The binder, a nanobody, covered a mostly helical surface of an acyl carrier protein from Actinomycetota, where exposed leucine and valine side chains lay among acidic and other polar residues. All structures and binding effects described here were computed and would need experiments to confirm them.

Target sequence: MATTTITRENVEARVVETIAELGPDPAAVTPDATFESLDVDSLDLVELTQVVEDEFGVAIPSEDAVKLKTVGDAIEYVVAHGS

Starting nanobody: QVQLVESGGGLVQAGGSLRLSCAASGSDASILAVGWYRQAPGKQREVVATSLDEDFTMYADSVKGRFTISRDNDKNTVDLQMNNLKPEDTADYYCRALVRTYRDPNSKYWGQGTQVTVSS

Computed backbone of the complex, before any changes:
Amino acid sequence: MATTTITRENVEARVVETIAELGPDPAAVTPDATFESLDVDSLDLVELTQVVEDEFGVAIPSEDAVKLKTVGDAIEYVVAHGS
Amino acid sequence: QVQLVESGGGLVQAGGSLRLSCAASGSDASILAVGWYRQAPGKQREVVATSLDEDFTMYADSVKGRFTISRDNDKNTVDLQMNNLKPEDTADYYCRALVRTYRDPNSKYWGQGTQVTVSS
Repeated sequence: MATTTITRENVEARVVETIAELGPDPAAVTPDATFESLDVDSLDLVELTQVVEDEFGVAIPSEDAVKLKTVGDAIEYVVAHGS
Repeated sequence: QVQLVESGGGLVQAGGSLRLSCAASGSDASILAVGWYRQAPGKQREVVATSLDEDFTMYADSVKGRFTISRDNDKNTVDLQMNNLKPEDTADYYCRALVRTYRDPNSKYWGQGTQVTVSS
């Protein structure tokens, strides 16, 4: 089966949904929000990378994942590295 | 379904060593990422060491050069070797892991903790 088409809108929707499932208030999960402010730790970030890879086929190595500071950084990474 | 069990804690003299182990139960459990955390009485829980994949580890500044995290795929365990222990390392130590099994492709679990006491 083909992976989901990569658009900023699709990526944003899935990333925000995934982060909200980790516990944060969905209203607080905005592109400007930092992972620190949302209590998203490095293991949570690795979990997000697995969801993204499964959905969009974009791998995010752990060394890159820990450099992402905001929700928007994660979205941009996936869009920029999408084929 | 998956349980993480810590072991290896105890009482040790300052300057001594302990090796903590975190074992994941389940014949098909696979540890994707793991972290060791600690909480001293009256303090917030803090990260000590993480292994986010086989080749990427991070350590708190307070333990760099003294602690080493390692994986043992044969035992399906993740260990924390603690050398040159100091009284300020006294805490309850916890592991947390992102685990994949056949039924649960991505789930996070906490262990129940193991106590480390370092006497002066």

Numbering ran sequentially along each chain, without an antibody scheme. Each mutant was made from, and compared with, the best nanobody so far, called the parent.

T50->L and D53->S altered CDR2, where T50 grazed target S42 and D53 hydrogen-bonded to target S62. The predicted call was better, and this mutant became the parent. L50 and S53 only brushed those serines, and binder L52 stopped packing against target S62. The contacts did not explain the gain, though shedding a negative charge near an acidic surface may have helped.

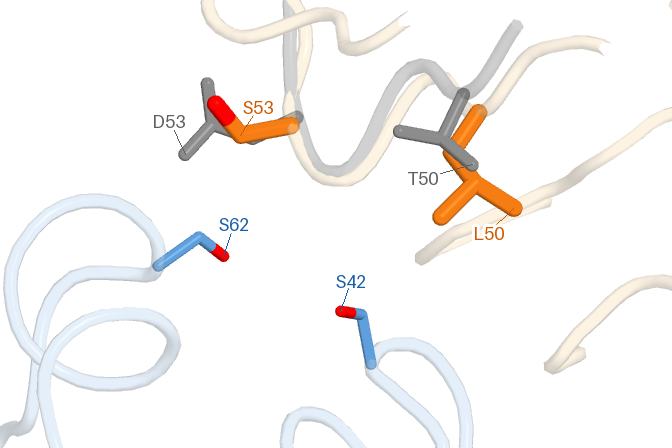
T50->L and D53->S beside target S42 and S62, with old side chains gray, new ones orange and target residues blue. These views use one predicted model apiece and draw its polar contacts as dashes; the text follows the consensus of the predictions, so the two can differ.

A33->P changed a CDR1 residue resting on target V46, and N106->D a CDR3 residue skirting target E47, Q50 and D54. The modelled complex was likely looser than the parent's. P33 touched target L43 and V46, but D106 had no stable partner, and binder L32 and L98 left target Q50 and V46, respectively. Proline's rigidity or repulsion between acids could have been responsible.

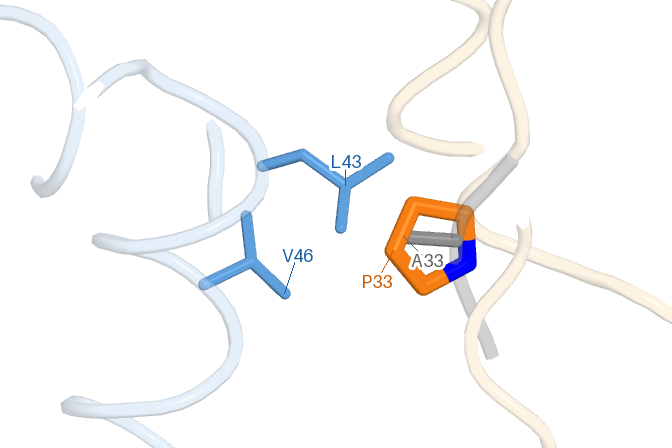
A33->P with target L43 and V46.

A33->G removed the methyl group lying on target V46, and R100->G a CDR3 side chain salt-bridged to target D54. The pair merited attention because it impaired predicted binding. G33 merely grazed target L43 and G100 held no contact, losses that apparently outweighed new contacts from binder R96 and Y102 to target D44 and D54.

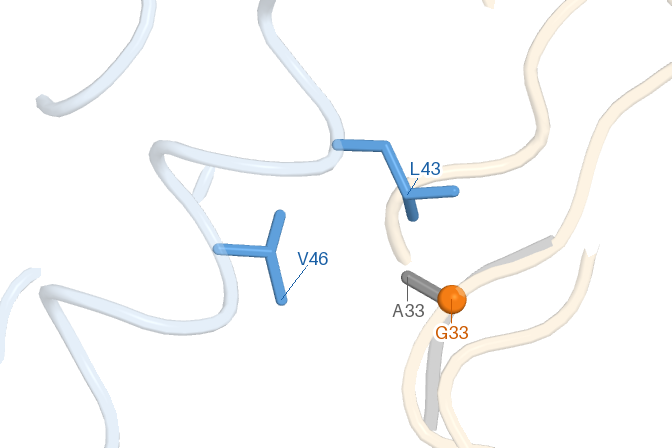
A33->G with target L43 and V46.

L32->N replaced a CDR1 leucine packed against target Q50, and S53->G a serine brushing target S62. The computed verdict was worse. Neither new residue kept a contact, suggesting a cost from lost nonpolar packing, a more flexible CDR2, or both.

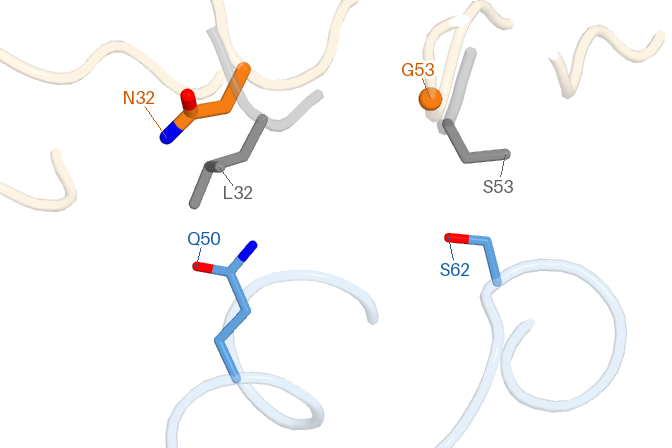
L32->N and S53->G with target Q50 and S62.

R96->K and L98->E changed CDR3, where R96 lay against target L43 and L98 against target V46 and E47. The complex was predicted to be far looser. The mutant could not be placed reliably, so its contacts were unknown. Glutamate would plausibly suit neither the valine nor the acid, but its effect was not separated from lysine's.

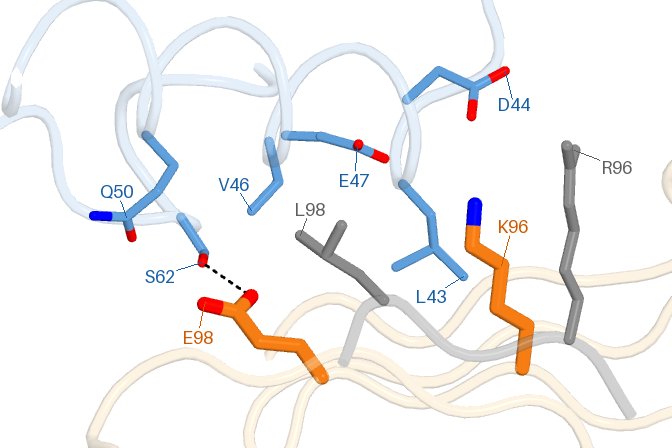
R96->K and L98->E with target L43, D44, V46 and E47.

F56->H changed a CDR2 ring covering target S62, E63 and V66, and L98->R the leucine on target V46 and E47. This pair was notable for greatly impairing predicted binding. No dependable binding geometry emerged. Both mutations put polar groups against valines, suggesting that even a complementary charge could not make up for the lost hydrophobic contact.

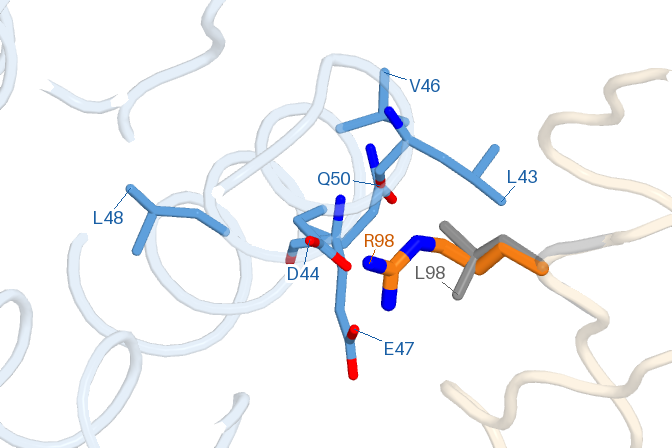
L98->R, laid onto the parent's pose, with target L43, V46, E47 and Q50.

M58->L altered a CDR2 residue lightly touching target S42 and V66, and D104->G a CDR3 residue without a stable partner. The predicted call was about the same, and the parent was retained. Neither new residue engaged the target, and the salt bridge from binder R100 to target D54 vanished at no evident net cost.

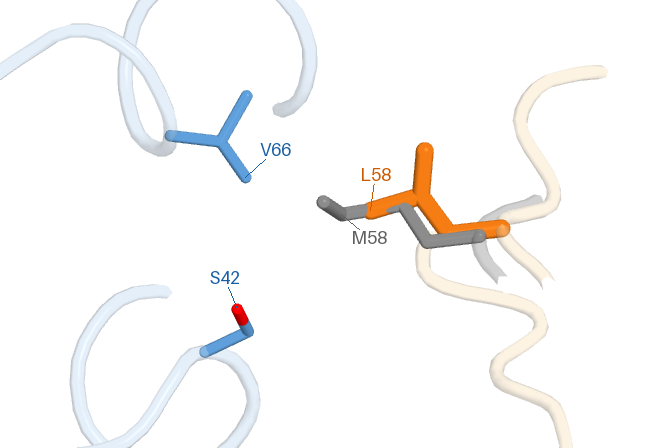
M58->L with target S42 and V66.

V99->I and K108->S fell in CDR3, where V99 had no lasting contact, while K108 packed against target L43 and E47 and salt-bridged target D44 and E47. The modelled complex was likely tighter, and both mutations were carried forward. I99 stayed off the target, while S108 hydrogen-bonded to target E47. Binder framework residues Y37 and V47 gained packing on target D41, as did binder L50 on target S42. The smaller serine may have let the surfaces settle closer.

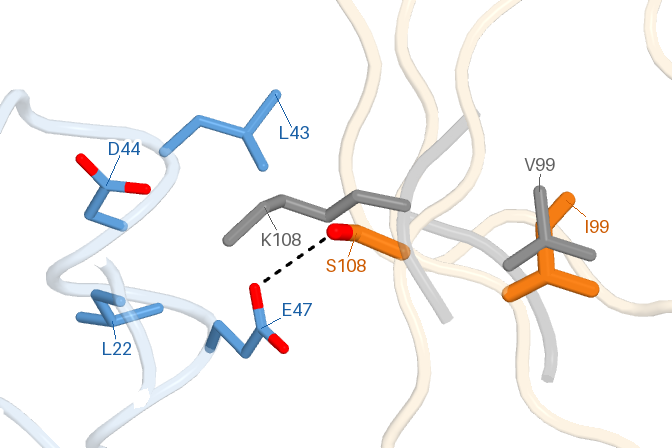
K108->S and V99->I with target L43, D44 and E47.

R96->G removed an arginine that now bridged target D41, D44 and E47 and lay on target L43, while R100->T replaced one bonded to target Q50 and D54. The mutant stood out because predicted binding fell sharply. The nanobody adopted a different pose, with G96 grazing target R8 and E76 and T100 disengaged. The arginines had probably helped anchor it to the acidic patch.

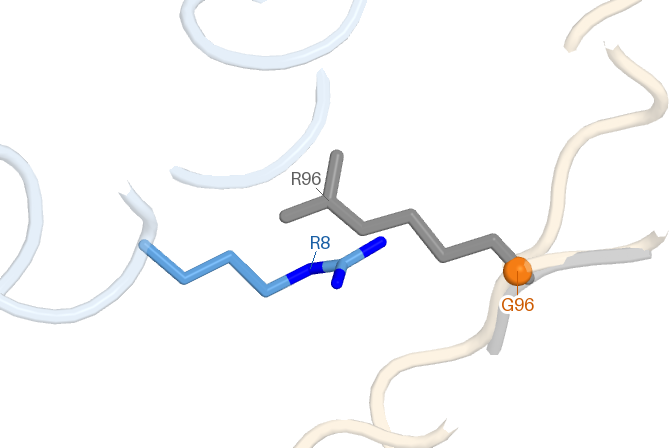
R96->G with target R8, the parent laid onto the mutant's pose.

L52->S changed a CDR2 leucine that covered target S42, L43 and V46 and made a backbone hydrogen bond to target S62. It came with R100->N, at the arginine holding target Q50 and D54. The computed call was worse. The pose shifted, S52 only brushed target S62, N100 was unpaired, and binder N106 and S108 lost hydrogen bonds. New contacts from binder Y37 to target L43 and binder E54 to target S62 apparently could not compensate.

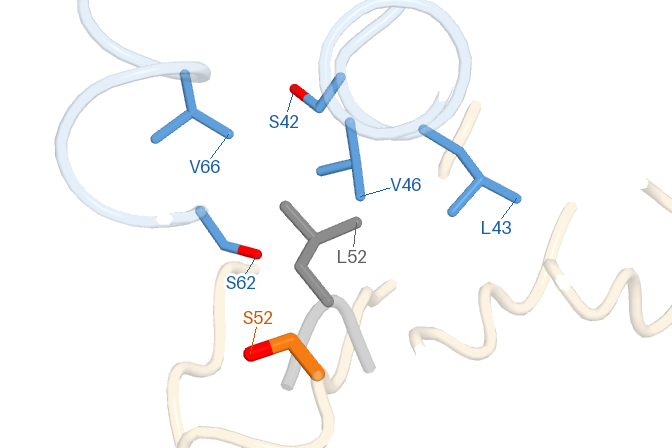
L52->S with target S42, L43, V46 and S62.

F56->L replaced the ring on target S62, E63 and V66, and T101->D a CDR3 residue with no persistent contact. The modelled complex was likely no different in strength, and the parent stayed. L56 kept target S62 and V66, while D101 remained unengaged. An aliphatic side chain thus seemed sufficient at position 56.

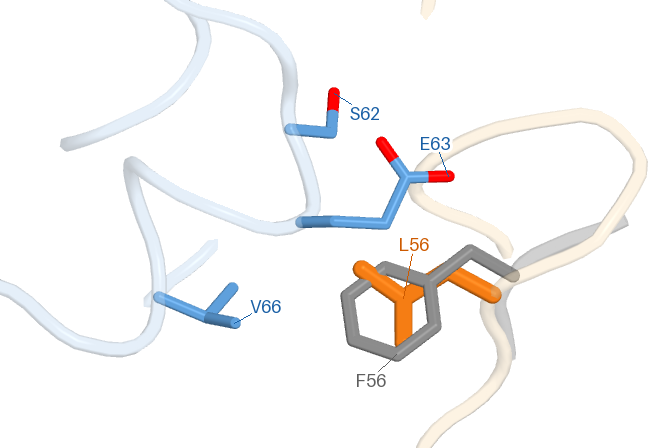
F56->L with target S62, E63 and V66.

L32->I and N106->L changed two residues packed against target Q50, with N106 also touching target V51 and hydrogen-bonding to target D54. The pair deserved a look because it improved predicted binding, giving a new parent. Both new residues packed on target Q50, but position 106 lost its other contacts and binder S108 lost its bond to target E47. The contacts left the gain unexplained, although more hydrophobic cover around target Q50 was a possibility.

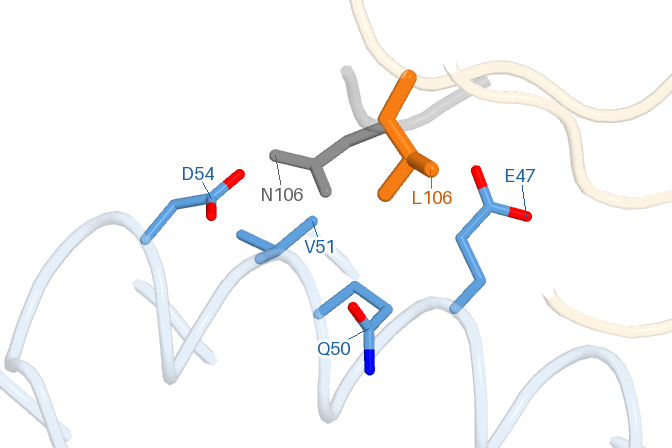
N106->L with target E47, Q50, V51 and D54.

V34->A shortened a CDR1 residue grazing target L43, and T101->D changed the unengaged threonine. The predicted verdict was little difference, and neither was kept. A34 still grazed target L43 and D101 found no partner, consistent with minor roles.

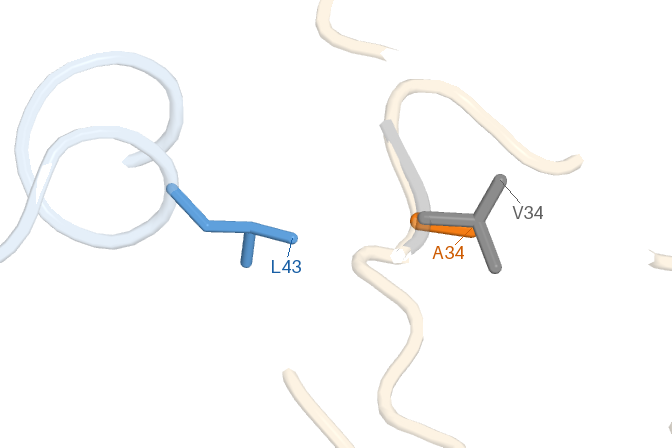
V34->A with target L43.

G35->T added a side chain where CDR1 skimmed target L43, and L50->M replaced a leucine now packed against target S42 and L43. The complex was expected to be far looser. T35 still only skimmed target L43, and M50 scarcely reached target S42. Binder L98 gained packing on target L43, but binder A33 lost it, and binder Y37 and V47 no longer packed on target D41. Added bulk or altered shape probably disturbed a close fit.

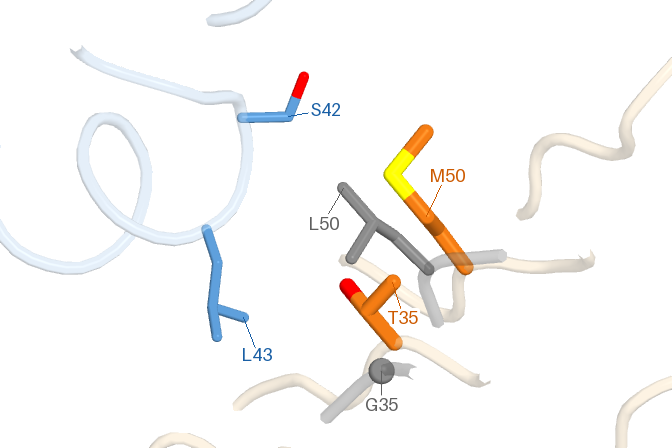
L50->M and G35->T with target S42 and L43.

V34->A, at the valine near target L43, was combined with M58->L, at a methionine now resting on target V66. The pair was informative because it barely moved predicted binding, and the parent stood. Both new residues made only glancing contacts, and binder A33 lost its packing on target L43. Methionine's contact therefore appeared dispensable.

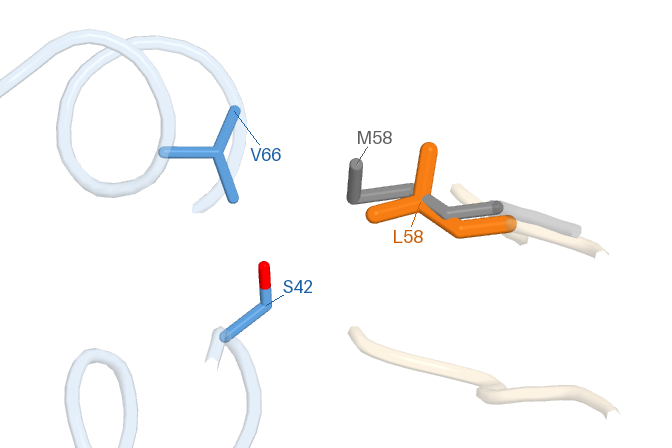
M58->L with target S42 and V66.

S30->I changed a CDR1 residue lacking a stable contact, and F56->L the ring over target S62, E63 and V66. The computed call was about the same, and neither was adopted. I30 found no partner, while L56 retained target S62 and V66, again suggesting that contact with target E63 mattered little.

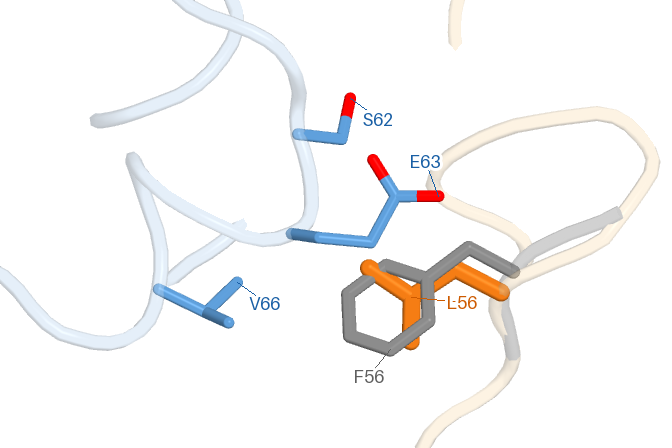
F56->L with target S62, E63 and V66.

The best design carried L32->I, T50->L, D53->S, V99->I, N106->L and K108->S. It was predicted to bind far better than the starting nanobody, with moderate confidence in its interface.

Final sequence: QVQLVESGGGLVQAGGSLRLSCAASGSDASIIAVGWYRQAPGKQREVVALSLSEDFTMYADSVKGRFTISRDNDKNTVDLQMNNLKPEDTADYYCRALIRTYRDPLSSYWGQGTQVTVSS

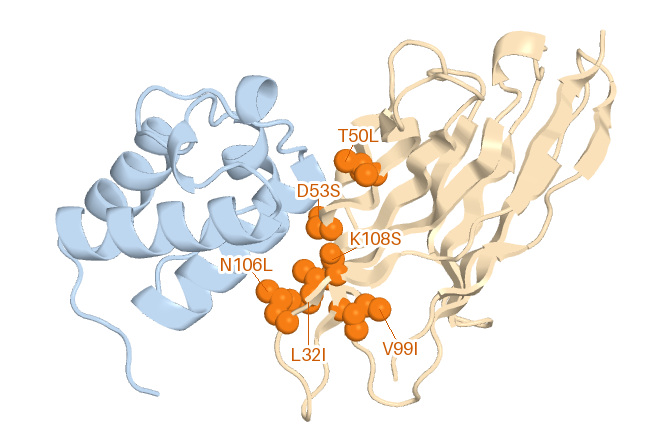
The final complex, with the target pale blue, the binder pale orange and side chains differing from the start as orange spheres.

Overall, the predictions favored a hydrophobic center flanked by arginines, although paired mutations left individual contributions uncertain. Binder A33, L50, L52 and L98 supplied closely fitting nonpolar groups over target S42, L43 and V46. Binder R96 paired with target D41 and D44, binder R100 with target D54, and binder Y37 and V47 lay against target D41. Aliphatic residues at binder positions 32 and 106 suited target Q50, and either phenylalanine or leucine at 56 suited target V66. Positive charge was not favored everywhere, since serine served well at binder position 108. The predictions disfavored mutants that put polar groups in the center, removed the arginines, replaced A33 with glycine or proline, placed an acid at 106, or combined a larger residue at 35 with methionine at 50.